# Substitutions in a nanobody directed at a DUF2622 domain-containing protein

The target was a DUF2622 domain-containing protein from Pseudomonadota.

Target sequence: MASFTVRIVLKDGDWDDYEKLYARMEMKGFSKEIEGSSGQVYELPDAEYIFDGAATREDVFEKAKAAAGGVGPKYSILVTESKGRTWCGLEKA

Starting nanobody, numbered sequentially along the chain: QLQLVESGGGLVQAGGSMRLSCAASGSISGYVMGWHRQAPGKQRELVAAIFLGVTEYDDSVKGRFTISRDNTKNTVYLQMNSLKVEDTAVYYCARKSPGSTEYDYWGQGTQVTVSS

Structure prediction before any mutation:
């Protein structure tokens, strides 16, 4: 059971492109939400997602690439295996 | 508790068409909806999914199957065209909450049998 943070940037993407990306990421098991220790759920910063599961970093990258590749614009993807996350200032979900 | 009920399955000749329906007892708006299938002796696999007007399909069904939804009727559809014997399976409707990694509500399934 591993946790991953994924950042995806769409080159010259607009709001509609990022909404499409979000829908495709959700359909592949990614989330733009994160739960704090209190149970409060927050939205991750724009263009950031998490994936939790029995997967390798390479598996997660291929899933994210498939999601981004269906949107239209050129894209960049960074996948990081996360041992933990700390944040402030995120919007409550 | 949300209930999902599939209908529309049956026997159809290869090359034919069939439309499956999934009636939900509650709202499906704002959720990922998917059709899965399980052929005898095989693992259940995602066939098609729809969320926020965006659709995804397994490569084996692209161009032949179309998922759609009617949120006012809380119903999801799967239009299956150009059916092949290998499409024979029990088809399940499922719902996934955004943020979840798994589908958490499942229908009982409807059998689709494609004869050659």
């Amino acid at each position: 059971m591993a946790s991953f943070t994924v950042r995806i940037v769409l080159k010259d993407g607009d709001w509609d492109d990022y909404e499409k990306l979000y829908a495709r990421m959700e359909m592949k098991g990614f989330s733009k939400e994160i739960e704090g220790s209190s149970g409060q759920v927050y939205e991750l910063p724009d263009a950031e997602y998490i994936f939790d599961g029995a997967a390798t970093r390479e598996d997660v990258f291929e899933k994210a690439k498939a999601a981004a590749g269906g949107v239209g614009p050129k894209y960049s993807i960074l996948v990081t295996e996360s041992k933990g996350r700390t944040w402030c200032g995120l919007e409550k979900a | 508790q949300l209930q999902l009920v599939e209908s529309g399955g049956g026997l159809v000749q290869a090359g034919g068409s069939m439309r499956l329906s999934c009636a939900a007892s509650g709202s499906i708006s704002g959720y990922v909806m998917g059709w899965h299938r399980q052929a005898p002796g095989k693992q259940r696999e995602l066939v098609a999914a729809i969320f926020l007007g965006v659709t995804e399909y397994d490569d084996s069904v692209k161009g032949r199957f179309t998922i759609s939804r009617d949120n006012t009727k809380n119903t999801v559809y799967l239009q299956m065209n150009s059916l092949k014997v290998e499409d024979t399976a029990v088809y399940y409707c499922a719902r996934k909450s955004p943020g979840s990694t798994e589908y958490d509500y499942w229908g009982q399934g409807t059998q689709v049998t494609v004869s050659s």

All structures and changes in binding described here were computed, and none was measured.

## I50L and L52V

The first mutant carried I50L and L52V in CDR2, where Ile50 had grazed target Met27 and Leu52 had rested against target Tyr22 and Ala23. The pair was of interest because it impaired predicted binding, and the starting design remained the parent sequence. Leu50 still only grazed Met27, while Val52 lost Tyr22 and scarcely reached Ala23. Valine was probably too short to cover this part of the target helix.

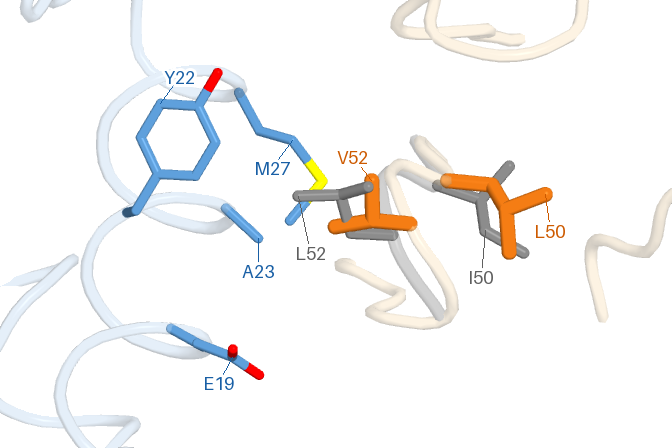
L52V and I50L near target Tyr22, Ala23 and Met27, with old side chains in gray, new ones in orange and target residues in blue. Dashes in these pictures mark polar contacts in a single prediction; the description keeps to bonds found in a majority of the models.

## F51R and L52V

L52V was next combined with F51R, which replaced a CDR2 ring lying across target Tyr22, Ala23, Glu26 and Met27. With these substitutions, predicted binding suffered greatly, and the mutant was discarded. No reliable binding pose emerged. A charged side chain likely suited this largely nonpolar patch poorly, although F51R was not tested alone.

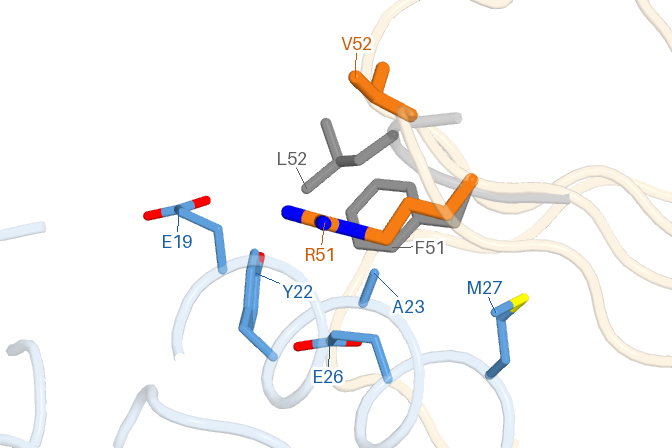
F51R and L52V laid onto the parent pose, near target Tyr22, Ala23, Glu26 and Met27.

## V54Y, E56D and T101S

This mutant combined V54Y and E56D in CDR2 with T101S in CDR3. Val54 had contacted target Lys20, Ala23, Arg24 and Met27, Glu56 had paired with target Arg24 and touched Met27, and Thr101 had brushed target Gly29 and Asp52. For predicted binding the combination was beneficial, and it became the parent sequence.

Tyr54 hydrogen-bonded to target Glu19 while lying against Lys20 and Ala23. Asp56 kept the Met27 contact and formed its salt bridge with target Lys28, and Ser101 remained peripheral. Elsewhere, the backbone of binder Gly99 gained a hydrogen bond to target Ser31, while binder Lys96 lost one to the backbone of target Glu26. Tyrosine, which offers both a flat ring and a hydroxyl, plausibly contributed to the gain.

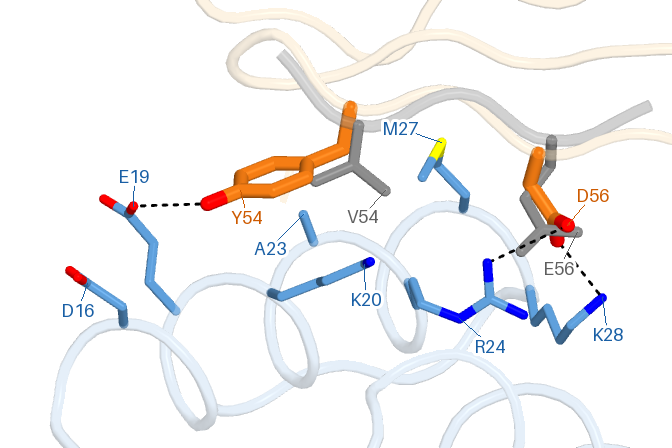
V54Y and E56D near target Glu19, Lys20, Ala23, Arg24, Met27 and Lys28.

## V32I, Y54V and K96R

V32I, Y54V and K96R altered all three CDRs. Val32 had touched target Met27, Tyr54 had bonded to target Glu19, and Lys96 had formed a salt bridge with target Glu26. The effect on the modelled grip was to loosen it, and the parent sequence was kept.

Ile32 added contact with Glu26, Val54 resumed its original contacts, and Arg96 exchanged the salt bridge for hydrogen bonds to the backbone of Glu26 and Met27. These apparently did not offset the lost interactions, which included the Glu19 bond and the bond from binder Gly99 to target Ser31.

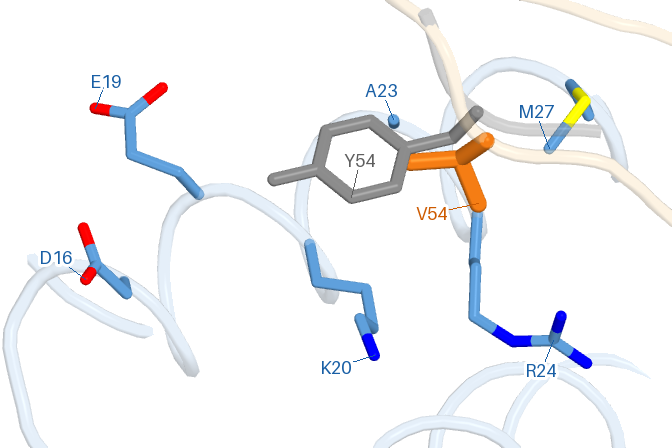
Y54V near target Glu19, Lys20, Ala23, Arg24 and Met27.

## K96F and S100D

In CDR3, K96F replaced the lysine paired with target Glu26, and S100D replaced a serine with no persistent target contact. Carrying both, the binder was predicted to interact far more weakly than the parent sequence, and neither was retained. The complex could not be modelled with confidence. A bulky ring unable to donate a hydrogen bond may have been a poor partner for Glu26.

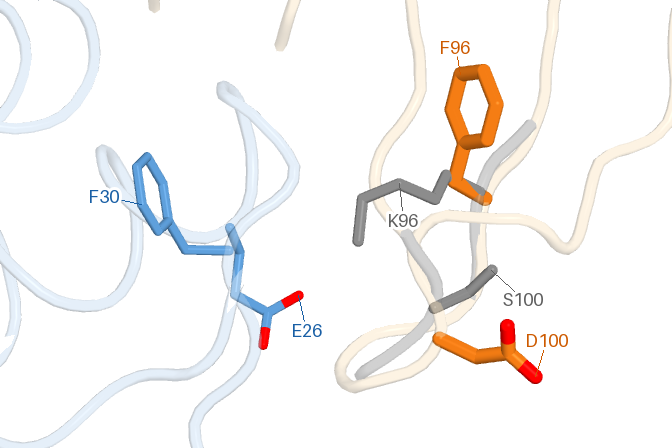
K96F and S100D near target Glu26 and Phe30.

## K96R and G99N

K96R again replaced the lysine paired with target Glu26, now alongside G99N, at a glycine whose backbone had bonded to target Glu26 and Ser31. The mutant merited attention because it weakened predicted binding, and it was set aside.

Arg96 bonded to the Glu26 backbone without a salt bridge. Asn99 kept the backbone bonds and added hydrogen bonds to target Ser31, Glu33 and the Lys32 backbone. These richer contacts did not explain the result, although both arginine mutants at position 96 had given up the salt bridge.

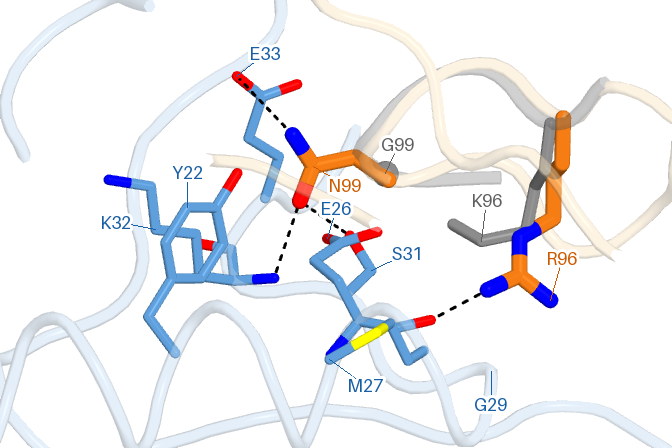
G99N and K96R near target Glu26, Ser31, Lys32 and Glu33.

## F51L and P98Y

F51L removed the ring covering target Tyr22, Ala23, Glu26 and Met27, and P98Y replaced a CDR3 proline that had skimmed target Tyr22, Glu26 and Glu33. In this case predicted binding suffered severely, and the parent sequence stood. No dependable pose was obtained. Leucine may have covered the helix less fully, or the loop may have needed the rigidity of proline.

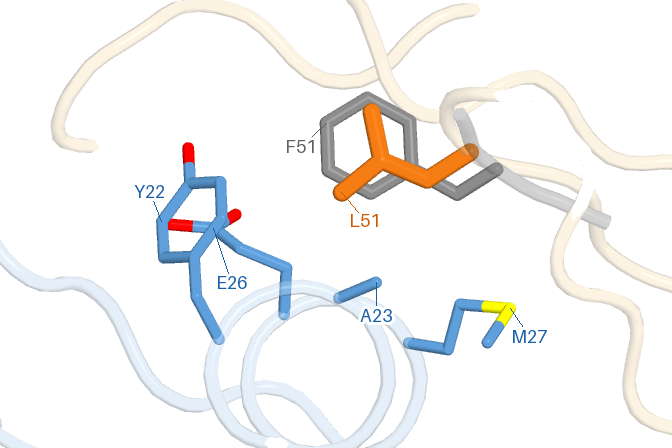
F51L near target Tyr22, Ala23, Glu26 and Met27.

## A49P and K96Q

A49P changed a CDR2 alanine resting on target Met27, and K96Q changed the lysine paired with target Glu26. For computed binding the pair was beneficial, and both entered the parent sequence.

Pro49 stayed against Met27, and Gln96 both touched Met27 and hydrogen-bonded to the Glu26 backbone. Binder Phe51 and Asp56 lost contact with Met27, and Asp56 lost its bridge to target Lys28. The salt bridge at position 96 was evidently dispensable. A neutral amide may have fitted this end of the helix better, though its share could not be separated from that of proline.

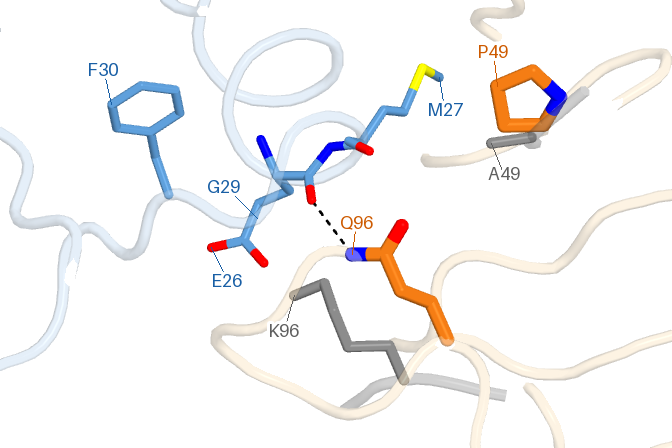
K96Q and A49P near target Glu26, Met27, Gly29 and Phe30.

## G99R and S101E

G99R and S101E enlarged two CDR3 residues that now made only glancing contacts, Gly99 with target Gly29 and Ser31, and Ser101 with target Lys28 and Gly29. The change tightened the predicted hold on the target, and the mutant became the parent sequence.

Arg99 lay against Ser31, while Glu101 lay against Lys28 and formed a salt bridge with target Lys63. The longer side chains probably closed gaps, with glutamate complementing the two lysines.

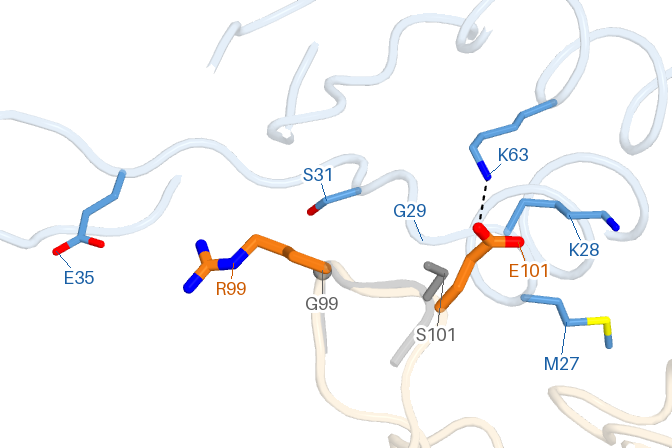
S101E and G99R near target Lys28, Gly29, Ser31 and Lys63.

## Q96M and S100Y

Q96M replaced the glutamine bonded to the backbone of target Glu26, and S100Y replaced a serine grazing target Gly29. With both, the modelled interaction was much weaker than that of the parent sequence, which was kept.

Met96 still touched target Met27 but made no hydrogen bond. Tyr100 reached target Met1 and Asp52, and binder Phe51 regained Met27. Because methionine resembles glutamine in size, the missing amide was a plausible cause, though the tyrosine could also have been responsible.

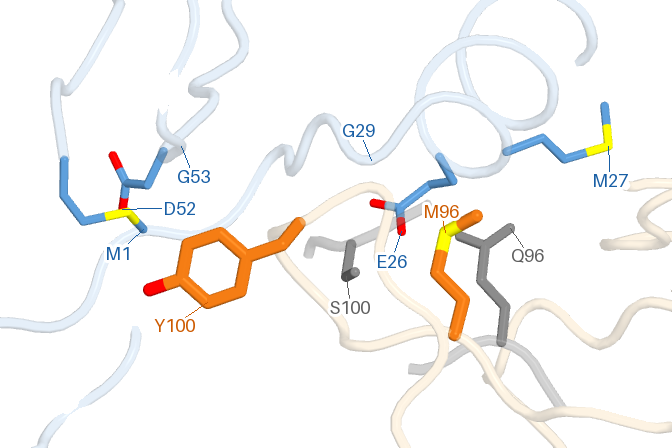
Q96M and S100Y near target Met1, Glu26, Met27 and Asp52.

## L52G and R99K

L52G removed the side chain touching target Tyr22, and R99K changed the arginine lying on target Ser31. The pair was informative in that it impaired predicted binding, and it was not carried forward.

Lys99 preserved the Ser31 contact, but Gly52 made no lasting contact, and binder Tyr54 lost its bond to target Glu19. Glycine may have made CDR2 more flexible and unsettled the nearby tyrosine.

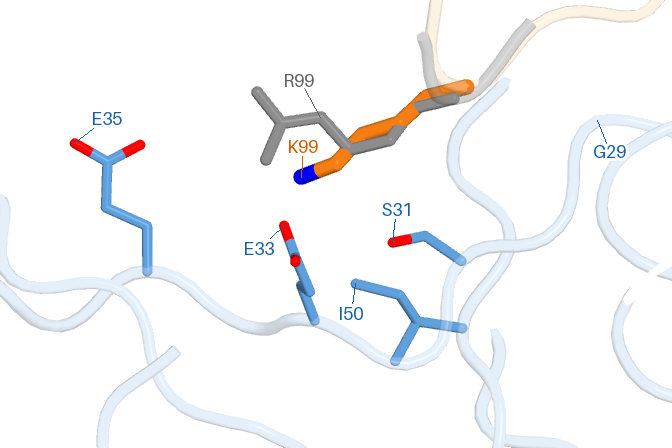
R99K near target Gly29, Ser31, Glu33 and Glu35.

## D56Y and Q96G

D56Y replaced an aspartate that by now formed a salt bridge with target Arg24, and Q96G removed the side chain engaging target Glu26 and Met27. Predicted binding deteriorated sharply, and both were dropped. The binder could not be placed reliably, perhaps because two polar anchors had been removed at once.

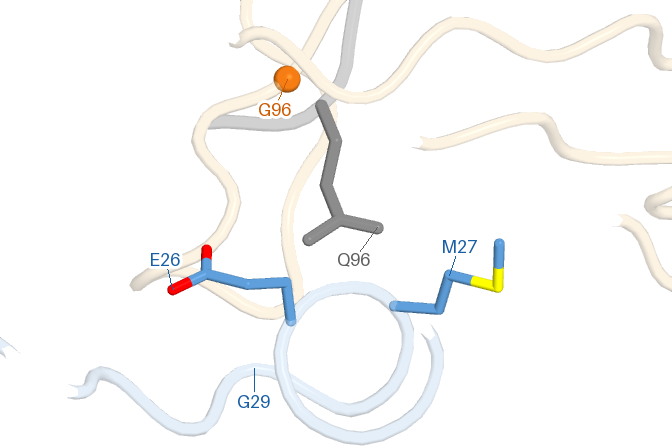
Q96G laid onto the parent pose, near target Glu26, Met27 and Gly29.

## Y54P and E101N

Y54P replaced the tyrosine on target Glu19, Lys20 and Ala23, and E101N replaced the glutamate at target Lys28 and Lys63. For predicted binding this was highly detrimental, and the parent sequence was unchanged. The pose was uncertain. Proline lacks the ring and hydroxyl of tyrosine, and asparagine cannot form a salt bridge, so either could have contributed.

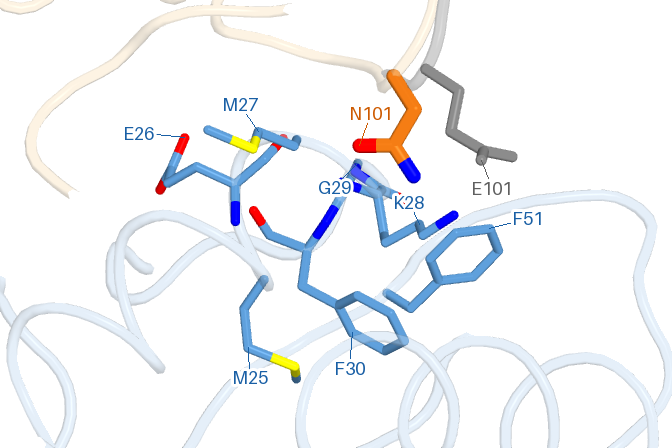
E101N laid onto the parent pose, near target Met27, Lys28 and Gly29.

## V32M and R99I

V32M lengthened a CDR1 residue now touching target Glu26 and Met27, and R99I replaced the arginine on target Ser31. The computed hold became far looser, and the mutant was rejected. No trustworthy contacts were available to explain this. Methionine might have crowded the helix, or branched, nonpolar isoleucine might have suited the polar target loop poorly.

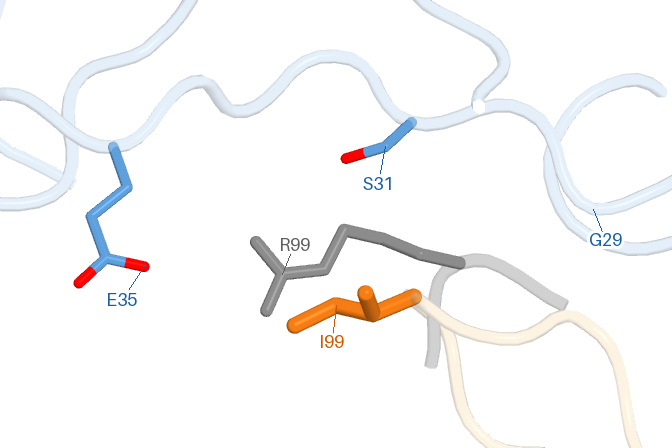
R99I laid onto the parent pose, near target Gly29, Ser31 and Glu35.

## Y54R and S100R

Y54R and S100R replaced the tyrosine bonded to target Glu19 and the serine skimming target Gly29. Bearing both arginines, the binder had a far weaker predicted interaction than the parent sequence, which was retained. No convincing pose was found. Although Glu19 is acidic, target Lys20 and Arg24 lie close by and may have repelled a positive charge at position 54.

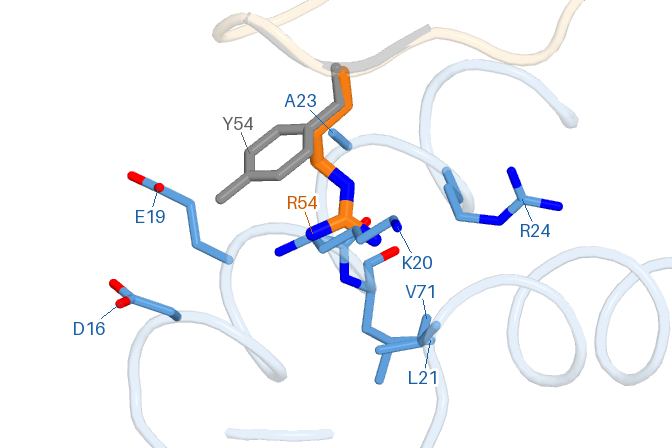
Y54R laid onto the parent pose, near target Asp16, Glu19, Lys20 and Arg24.

## V32Y and E101R

V32Y enlarged the valine against target Glu26 and Met27, and E101R reversed the charge facing target Lys28 and Lys63. The mutant was notable for greatly impairing predicted binding, and it was discarded. Its placement on the target was unresolved. Repulsion from the lysines and crowding at position 32 were both reasonable explanations.

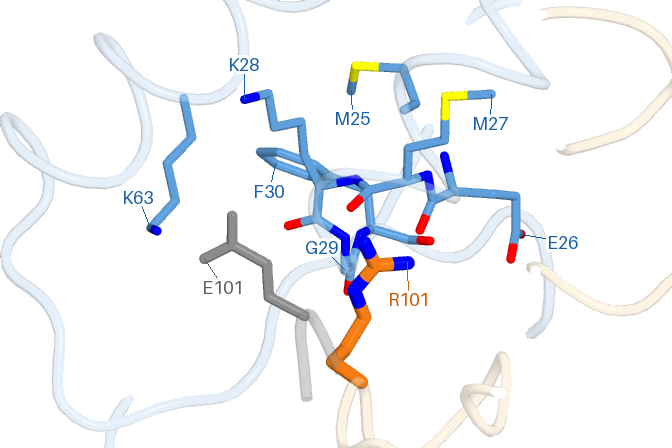
E101R laid onto the parent pose, near target Lys28, Gly29 and Lys63.

## F51Y, D56E and E101S

F51Y added a hydroxyl to the ring on target Tyr22, Ala23 and Glu26, D56E lengthened the acid paired with target Arg24, and E101S removed the acid paired with target Lys63. With these three, predicted binding suffered heavily, and none was kept.

Tyr51 added target Met27, Glu56 bridged target Arg24 and Lys28, and binder Arg99 paired with target Glu35. However, Ser101 touched only target Phe51. The binder also lost the contacts of Leu52 with Tyr22 and Gln96 with Met27, and the bond from Tyr54 to target Glu19. These scattered losses suggested a shifted fit for which new salt bridges did not compensate.

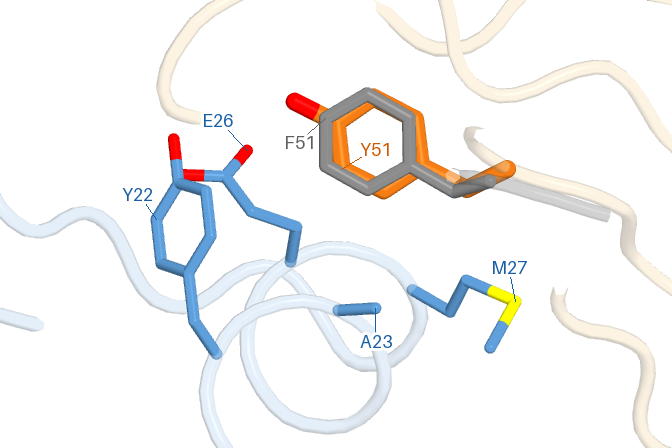
F51Y near target Tyr22, Ala23, Glu26 and Met27.

## Y54L and D56E

Y54L replaced the tyrosine bonded to target Glu19, and D56E again lengthened the partner of target Arg24. For modelled binding the pair was strongly detrimental, and the parent sequence stood.

Leu54 contacted target Ala23, Arg24 and Met27, leaving Glu19 and Lys20. Glu56 kept the salt bridge, and both it and binder Phe51 touched Met27. Since the bridge survived, loss of the tyrosine contacts seemed the likelier cause.

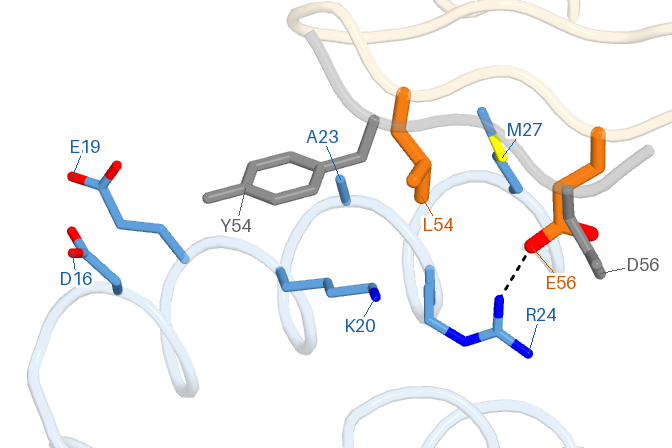
Y54L and D56E near target Glu19, Lys20, Ala23, Arg24 and Met27.

## Q96K, S100E and E101I

Q96K, S100E and E101I all lay in CDR3. Gln96 had engaged target Glu26 and Met27, Ser100 had brushed target Gly29, and Glu101 had met target Lys28 and Lys63. Carrying these substitutions, the binder was predicted to interact much more weakly than the parent sequence, and they were not adopted.

Lys96 made both a backbone hydrogen bond and a salt bridge with Glu26 but left Met27. Glu100 remained peripheral, and Ile101 lay against target Phe51 and Asp52. Binder Phe51, Leu52 and Asp56 regained target Met27, Ala23 and Lys28, respectively. The lost Lys63 bridge may have mattered more, and an acid one position earlier did not restore it.

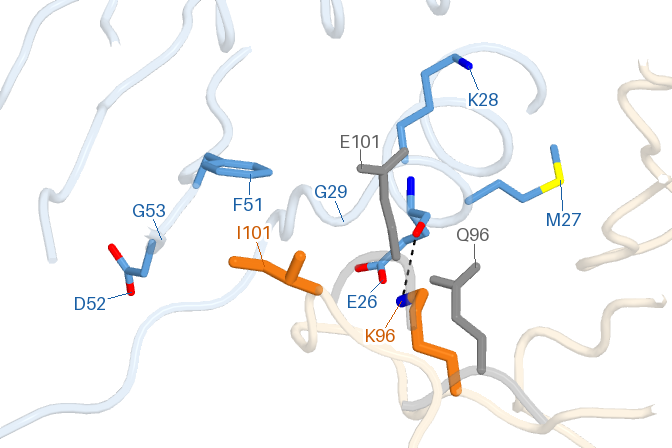
E101I and Q96K near target Glu26, Met27, Lys28, Phe51 and Asp52.

## Final design and preferences of the target

The best design was the mutant that introduced G99R and S101E. It differed from the start by A49P, V54Y, E56D, K96Q, G99R and T101E, had a confidently modelled interface, and was predicted to bind far better.

Final sequence: QLQLVESGGGLVQAGGSMRLSCAASGSISGYVMGWHRQAPGKQRELVAPIFLGYTDYDDSVKGRFTISRDNTKNTVYLQMNSLKVEDTAVYYCARQSPRSEEYDYWGQGTQVTVSS

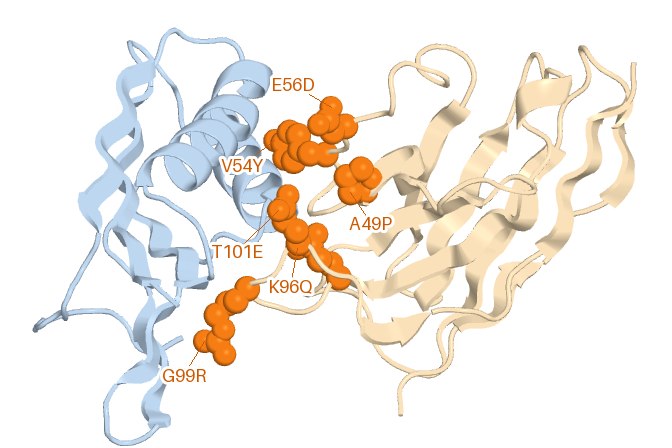
The final complex, with the target in pale blue, the binder in pale orange and side chains differing from the start as orange spheres.

The predictions favored a nonpolar cover over target Tyr22, Ala23, Glu26 and Met27, supplied by binder Phe51 and Leu52 with compact Val32 and Pro49. Around it they favored specific polar partners: Tyr54 for target Glu19, Asp56 for target Arg24, neutral Gln96 for the backbone of target Glu26, and Glu101 for target Lys28 and Lys63. The long side chain of Arg99 extended the interface to target Ser31.

Because substitutions were always made together, preferences at single positions remained inferences. The predictions disfavored mutants that replaced binder Phe51, Tyr54, Gln96 or Arg99, shortened Leu52, enlarged Val32 or Asp56, or removed the negative charge at position 101. They favored preserving this set of interactions over adding contacts elsewhere.